Student: The target is a Rieske (2Fe-2S) protein from Actinomycetota.

Target sequence: MRATQREARLPLSQAPDEGVVRHVEVGGRRVGLYRVDGELHALADRCPHRGAPLCSGRIATPVEVRAGSLELGTRASIVRCPWHKWEFEIASGRCLVDPKLRARTYAVRVDGDEIVVSLDH

Starting minibinder: GKFSKEELEKIRKVGFDLLGKFYTRELKNEYRFKSEKEYDREFEIGLKELIRLLNRKAEEYIKTGKPADEIAEEAVKEFVRERKRNQ

The predicted pose of the binder on its target:
Amino acid sequence: MRATQREARLPLSQAPDEGVVRHVEVGGRRVGLYRVDGELHALADRCPHRGAPLCSGRIATPVEVRAGSLELGTRASIVRCPWHKWEFEIASGRCLVDPKLRARTYAVRVDGDEIVVSLDH
Amino acid sequence: GKFSKEELEKIRKVGFDLLGKFYTRELKNEYRFKSEKEYDREFEIGLKELIRLLNRKAEEYIKTGKPADEIAEEAVKEFVRERKRNQ
């Protein structure tokens, strides 16, 4: 991995599989790199609720609202904070428990055979 | 249908908020010798039962008119009680 104060670069071969977080450091900040629905996403390792290490949380299926009931979803699209179990969408950082709360995301792109994670958000 | 989407969203939100407060209190004050990883595993194992309890209590709301926040509170209290009994 090559890193500067504003971005880190990793080989594309080190991209995480679905259901696996890859921890990276970008400009001294801890970041979790994820794959959801084939797309790469990056979250800050800080839960906006109380500052927990969010990217140490389990990648899980959300508790979804369906017609008439609550159900477990079928896709591992959220991370569940290790302290309070609040659910955050990996792709957007949105909290499913409190929609006004959002985990910080970072831009992720593929540049040739490298993944680039950027603090430019 | 039985409950509106908005009512179910409120039940979910209140239930998770109360559960989050329980884990914070239990981890910091009551369960010092158990790791955060151990409690995370226990939560994941019991999540299907939590969903069942929330849905069952929501059915009681239709029959009794109980508010969504009371429904979620009762479900979380029962969930916590069951987890403590199994420890």
């Amino acid at each position: 991995m090559r890193a500067t104060q504003r971005e880190a670069r990793l080989p594309l071969s080190q991209a995480p599989d679905e259901g696996v977080v890859r921890h990276v450091e970008v400009g001294g900040r801890r970041v979790g790199l994820y794959r959801v629905d084939g797309e790469l996403h990056a979250l800050a390792d800080r839960c906006p609720h109380r500052g927990a290490p969010l990217c140490s949380g389990r990648i899980a299926t959300p508790v979804e609202v369906r017609a008439g009931s609550l159900e477990l979803g079928t896709r591992a699209s959220i991370v569940r904070c290790p302290w309070h179990k609040w659910e955050f969408e990996i792709a957007s950082g949105r909290c499913l428990v409190d929609p006004k709360l959002r985990a910080r995301t970072y831009a992720v792109r593929v540049d040739g055979d490298e993944i680039v994670v950027s603090l430019d958000h | 249908g039985k409950f509106s989407k908005e009512e179910l969203e409120k039940i979910r939100k209140v239930g998770f908020d109360l559960l989050g407060k329980f884990y914070t209190r239990e981890l910091k004050n009551e369960y010092r010798f158990k790791s955060e990883k151990e409690y995370d595993r226990e939560f994941e194992i019991g999540l299907k039962e939590l969903i069942r309890l929330l849905n069952r209590k929501a059915e009681e709301y239709i029959k009794t008119g109980k508010p969504a926040d009371e429904i979620a509170e009762e479900a979380v209290k029962e969930f916590v009680r069951e987890r403590k009994r199994n420890q």

Tutor: All structures and changes in binding here are computed by a model that scores predicted interfaces, and none is measured.

Student: The first variant puts R12G, E36L and E44W into the binder. In helix 1, R12 hydrogen-bonds to the target's V63 backbone and contacts V63 and L70. In helix 2, E36 grazes target P82, and E44 forms salt bridges with target R58 and R80.

Tutor: It scores below the starting design, which remains the current lead. L36 reaches target W83, but G12 loses the hydrogen bond and W44 only brushes the arginines. Losing those charge pairs may matter, as may glycine loosening the helix.

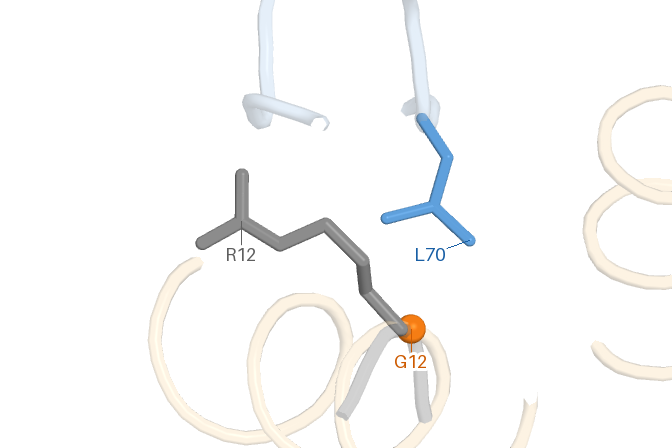
R12G near target L70, with the old binder overlaid on the new pose, the old side chain gray, the new orange and the target blue. Here and below, any dashes link polar atoms that lie close in one sampled model; some don't hold up in repeat predictions, and the text doesn't count them.

Student: What about F16Y, K21Y and I51T? F16, in helix 1, touches target V63, E87 and V97, while K21 has no steady partner. I51, in helix 2, rests on target V63, L70 and L72.

Tutor: The modelled interaction gets much weaker, with no reliable placement of the binder. Adding hydroxyls at two greasy contacts could be costly, though the substitutions can't be separated.

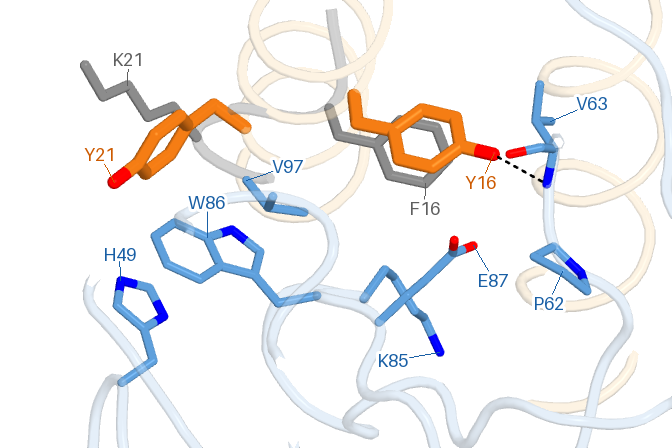
F16Y and K21Y, with target residues including V63, E87 and V97.

Student: Next come E36S, D40N and E44A, all in helix 2. E36 skims target P82, D40 pairs with target K85, and E44 with R58 and R80.

Tutor: This scores far below the current lead, and its position is uncertain. Three negative charges disappear, two of them facing basic target residues, which suggests those salt bridges help anchor the helix.

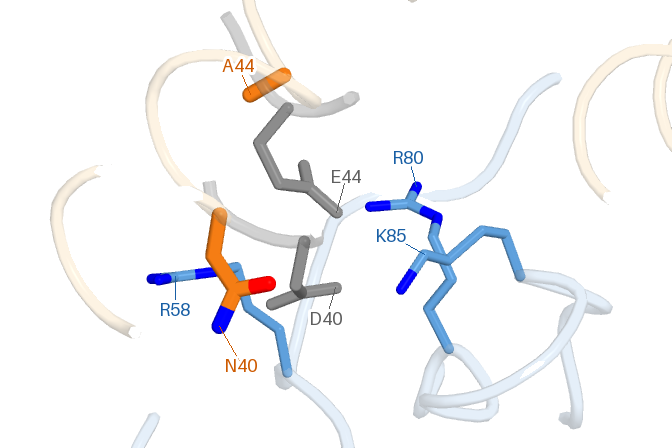
E44A and D40N, with target R58, R80 and K85.

Student: And E36A alone, at that marginal contact with target P82?

Tutor: It scores about level, so the current lead stays. A36 has no lasting contact. This acid seems dispensable, pointing to positions 40 and 44 in the previous variant.

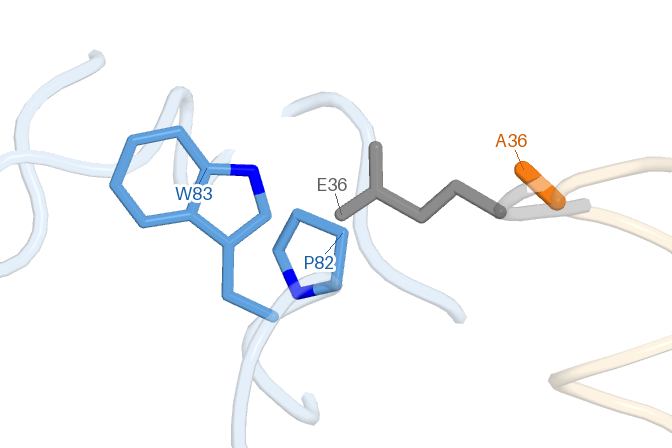
E36A, with target P82 and W83.

Student: In helix 2, F43 lies against target R80 and K85. What does F43H do?

Tutor: The modelled interaction weakens sharply, and the binder has no dependable pose. Arginine and lysine have long hydrocarbon stems, which a phenyl ring probably covers better than the smaller, more polar histidine.

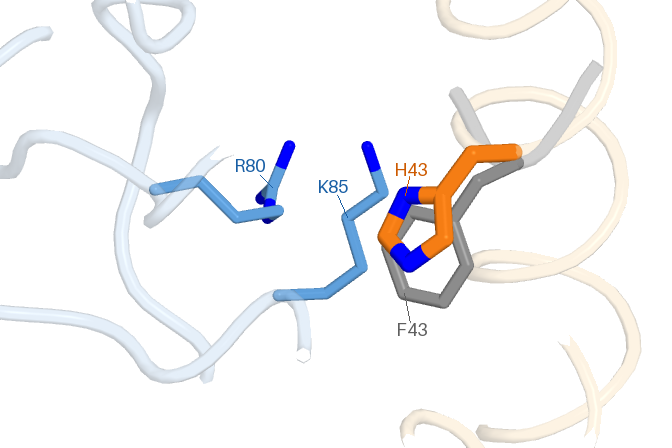
F43H, with target R80 and K85.

Student: How about N55Y? N55, further along helix 2, touches target S69 and L70 and hydrogen-bonds to the L70 backbone.

Tutor: That scores below the current lead. Y55 keeps only the S69 contact. Asparagine's short amide can meet a strand's backbone where tyrosine is presumably too long.

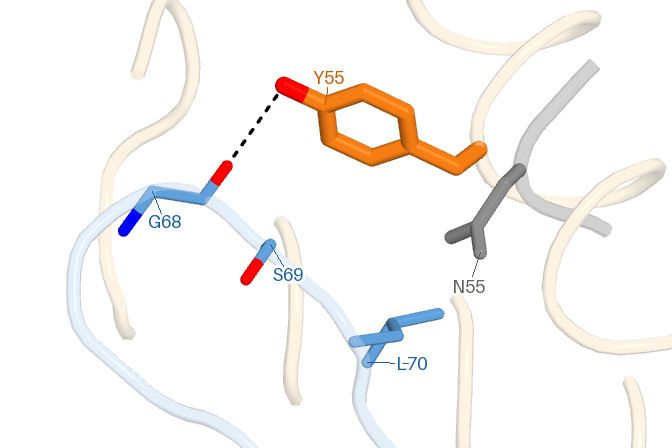
N55Y, with target G68, S69 and L70.

Student: Then there is F16L, replacing the ring that touches target V63, E87 and V97.

Tutor: The modelled interaction gets much stronger, and this becomes the current lead. L16 keeps both valines and no longer touches E87. A smaller aliphatic side chain may fit the valines without crowding the charged glutamate.

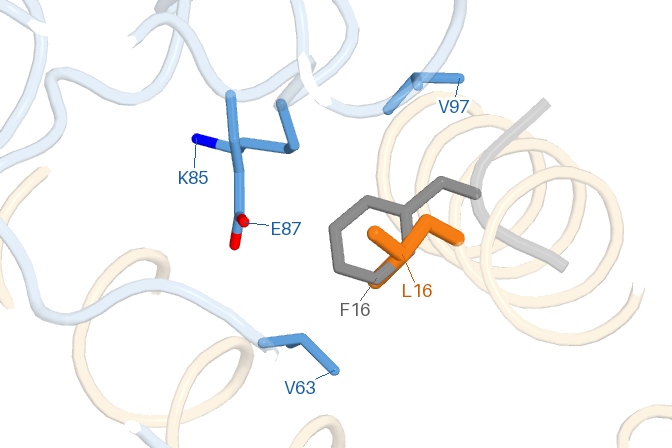
F16L, with target V63, K85, E87 and V97.

Student: What of K28Y, at a helix 1 position with no steady target contact?

Tutor: It scores below the current lead and is dropped. Y28 finds no partner either, so the contacts don't explain the decline.

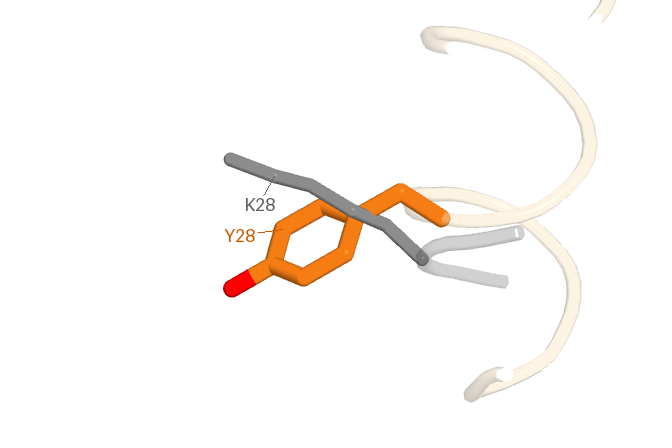
K28Y, with no target residue close enough to be drawn.

Student: Now F43Y, E44I and N55M. F43 covers target R80 and K85, E44 pairs with R58 and R80, and N55 bonds to the L70 backbone.

Tutor: The variant falls far below the current lead, with no trustworthy placement. Isoleucine can't form the salt bridges, methionine lacks the amide, and tyrosine adds a hydroxyl to the ring. Any of these could contribute.

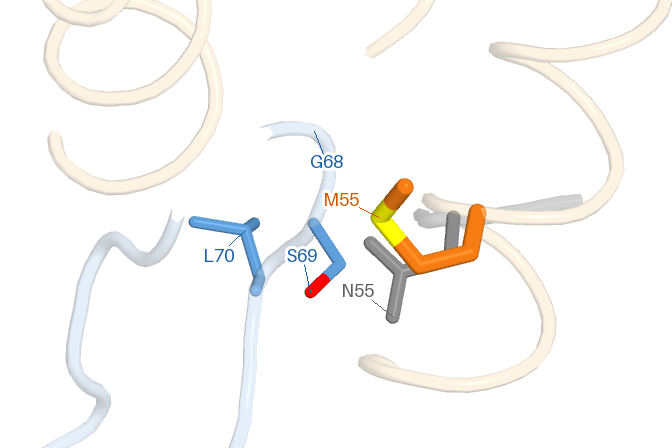
N55M, with target G68, S69 and L70.

Student: L47, in helix 2, sits against target V63. How does L47M fare?

Tutor: The modelled interaction gets weaker. M47 still touches V63, and binder K2 gains a contact with target G68, so no lost partner explains it. Branched leucine may simply fit better than flexible methionine.

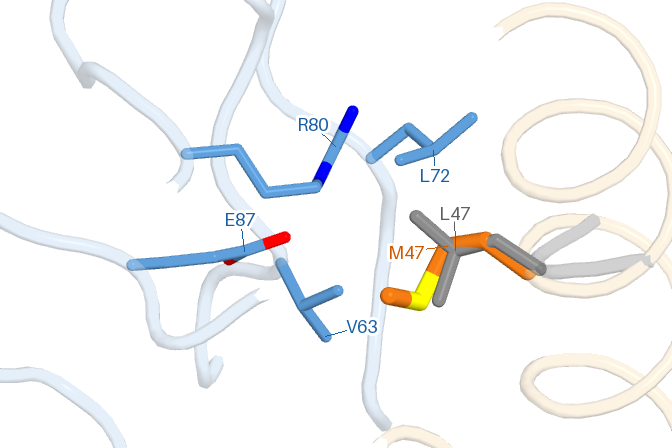
L47M, with target V63, L72, R80 and E87.

Student: What about K5R, K13R and L54M? In helix 1, K5 grazes target V65 and K13 touches target V97. In helix 2, L54 meets target L70.

Tutor: This scores above the current lead and replaces it, so all three join L16. R5 lies against V65 and hydrogen-bonds to its backbone, R13 reaches P99 as well as V97, and M54 keeps L70. Arginine's reach and broad tip plausibly help, but no single substitution can take the credit.

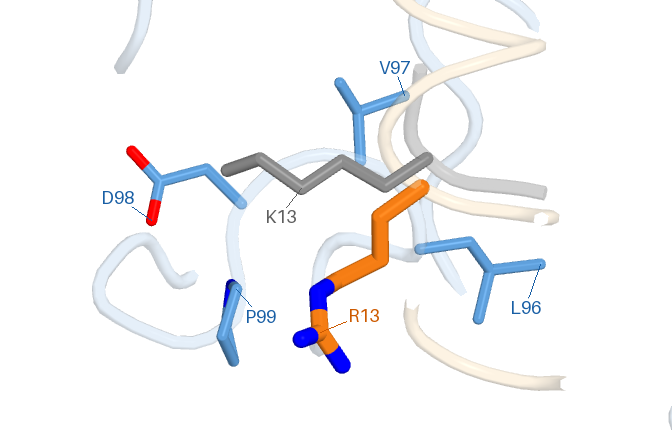
K13R, with target L96, V97, D98 and P99.

Student: Next are R12H, L16P and K37E. R12 bonds to the target's V63 backbone and touches V63 and L70, L16 now contacts just V97, and K37, in helix 2, skims target R58.

Tutor: The modelled interaction is much weaker. H12 keeps only its V63 side contact, and neither P16 nor E37 has a steady partner. Proline is a natural suspect because it disrupts helices, though it isn't isolated here.

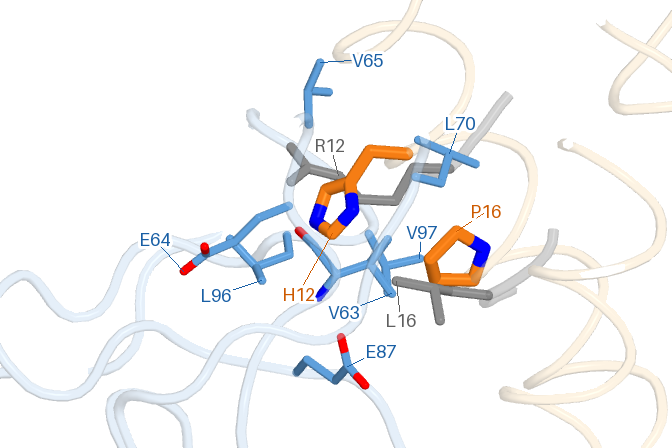
R12H and L16P, with target residues including V63, L70 and V97.

Student: And R12A alone? Besides contacting target V63 and L70, R12 sits near the target's positive R94.

Tutor: The score is essentially unchanged, and the current lead keeps R12. A12 touches only L70, while binder I51 gains target E71. Relief from charge repulsion may offset the lost hydrogen bond, so even a well-connected residue can be replaceable.

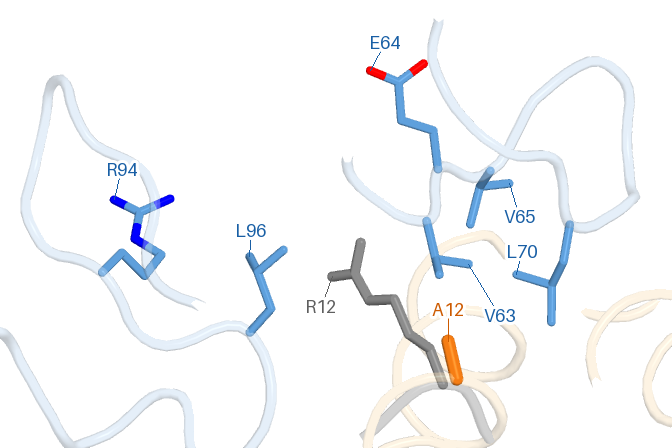
R12A, with target residues including V63, L70 and R94.

Student: What does I51A do, where isoleucine spans target V63, L70 and L72?

Tutor: It scores below the current lead. A51 reaches only V63, and binder R12 loses L70 too. A methyl group is probably too small to cover this hydrophobic patch.

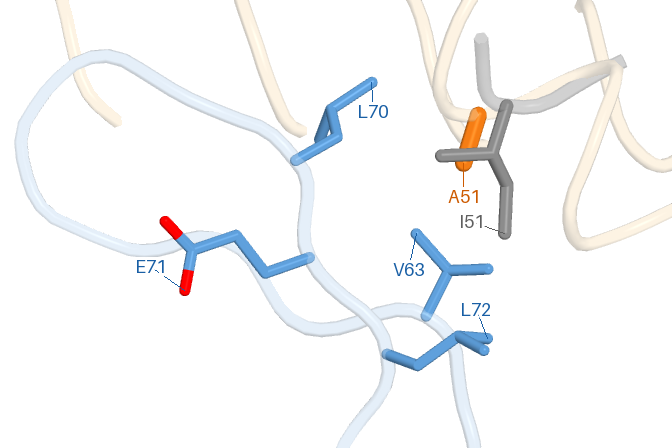
I51A, with target V63, L70, E71 and L72.

Student: Now Y39A, D40Q and K48W, in helix 2. Y39 rests on target K85, D40 forms salt bridges with R58 and K85, and K48 touches L72.

Tutor: The modelled interaction weakens greatly. A39 loses its contact, Q40 touches R58 without either salt bridge, and W48 stays on L72. Binder D17 gains a hydrogen bond to target W86, but the losses around K85 may outweigh it.

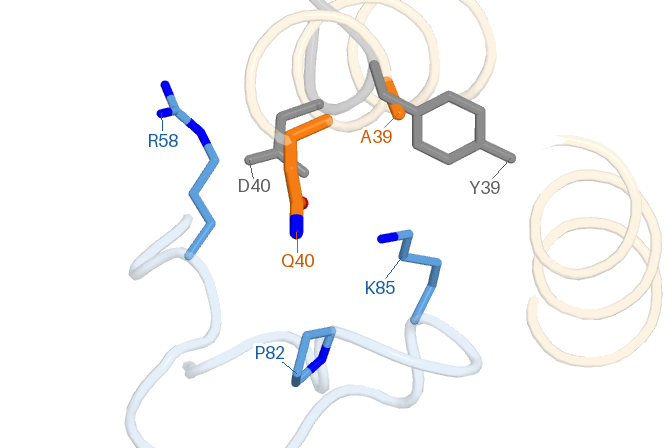
D40Q and Y39A, with target R58, P82 and K85.

Student: How about R5K, E9Q and R12K, in helix 1? R5 and E9 touch target V65, and R5 and R12 bond to the backbone at V65 and V63, respectively.

Tutor: Together they score below the current lead. Q9 still touches V65 and K12 retains its V63 and L70 contacts, but K5 loses the backbone hydrogen bond. That fits a role for R5, without proving one.

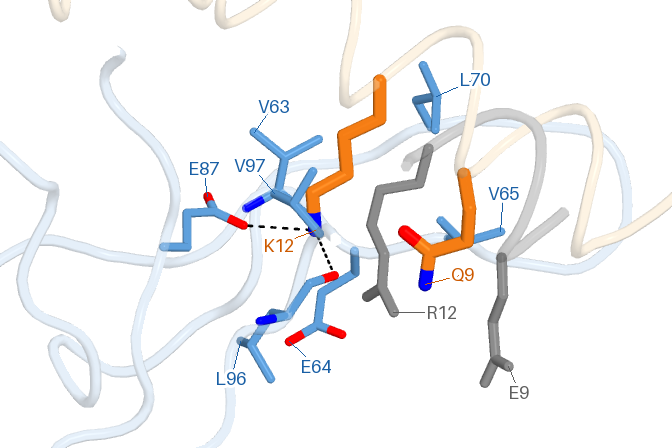
R12K and E9Q, with target residues including V63, V65 and L70.

Student: What happens with L16F, restoring the ring where leucine touches target V97?

Tutor: It scores far below the current lead. F16 again contacts V63, E87 and V97, so more contacts need not mean stronger predicted binding. This mirrors F16L and supports the idea that the ring crowds the site.

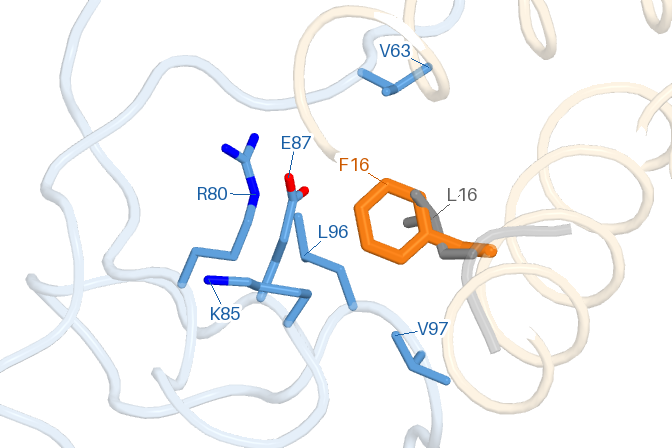
L16F, with target residues including V63, E87 and V97.

Student: And L16I, T24N and K48I? L16 touches target V97, T24 in helix 1 touches H84, and K48 touches L72.

Tutor: The modelled interaction gets weaker. I16 contacts V63 instead of V97, N24 only brushes W83 and H84, and I48 keeps L72. Binder R13 also loses target P99. Isoleucine's different branching might shift helix 1, but the other substitutions could matter too.

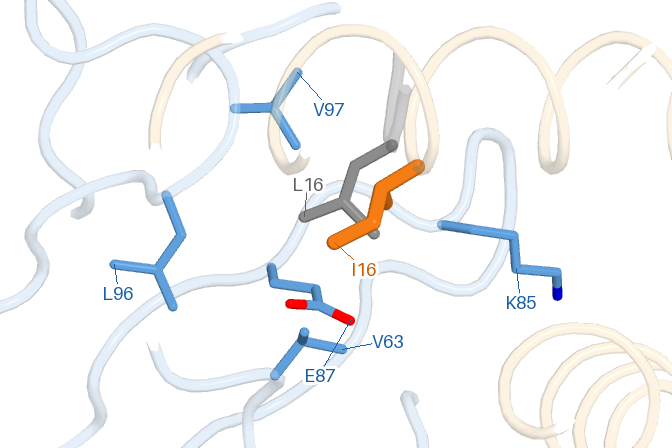
L16I, with target residues including V63, E87 and V97.

Student: Which design is best overall?

Tutor: The one carrying K5R, K13R, F16L and L54M. It scores far above the start, with a confidently predicted interface.

Final sequence: GKFSREELEKIRRVGLDLLGKFYTRELKNEYRFKSEKEYDREFEIGLKELIRLMNRKAEEYIKTGKPADEIAEEAVKEFVRERKRNQ

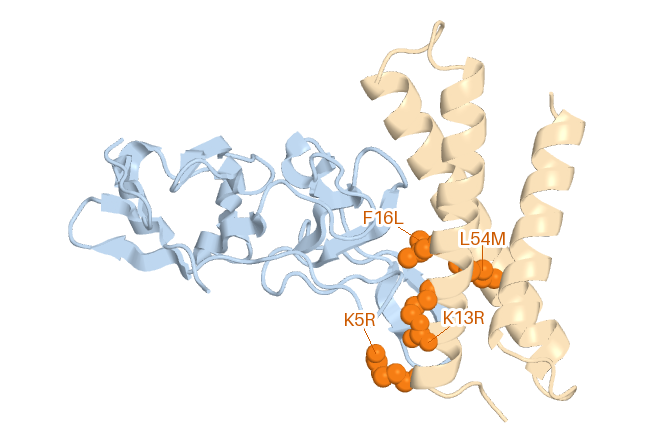
The final complex, with the target pale blue, the binder pale orange and the side chains that differ from the start as orange spheres.

Student: So what does this target want from a binder?

Tutor: The predictions favor well-fitted hydrophobic side chains: leucine at binder position 16 against target V97, leucine at 47 against V63, and isoleucine at 51 across V63, L70 and L72. At the target's basic patch of R58, R80 and K85, they favor phenylalanine at 43 and, judging from combined substitutions, acids at 40 and 44.

Asparagine at 55 suits the target's L70 backbone. Arginines at 5 and 13 with methionine at 54 are favored as a set, while positions 12 and 36 tolerate alanine.

The predictions argue against an aromatic ring or proline at 16, shrinking 51, histidine at 43, methionine at 47, tyrosine at 28 or 55, and removing the acids that face the basic patch.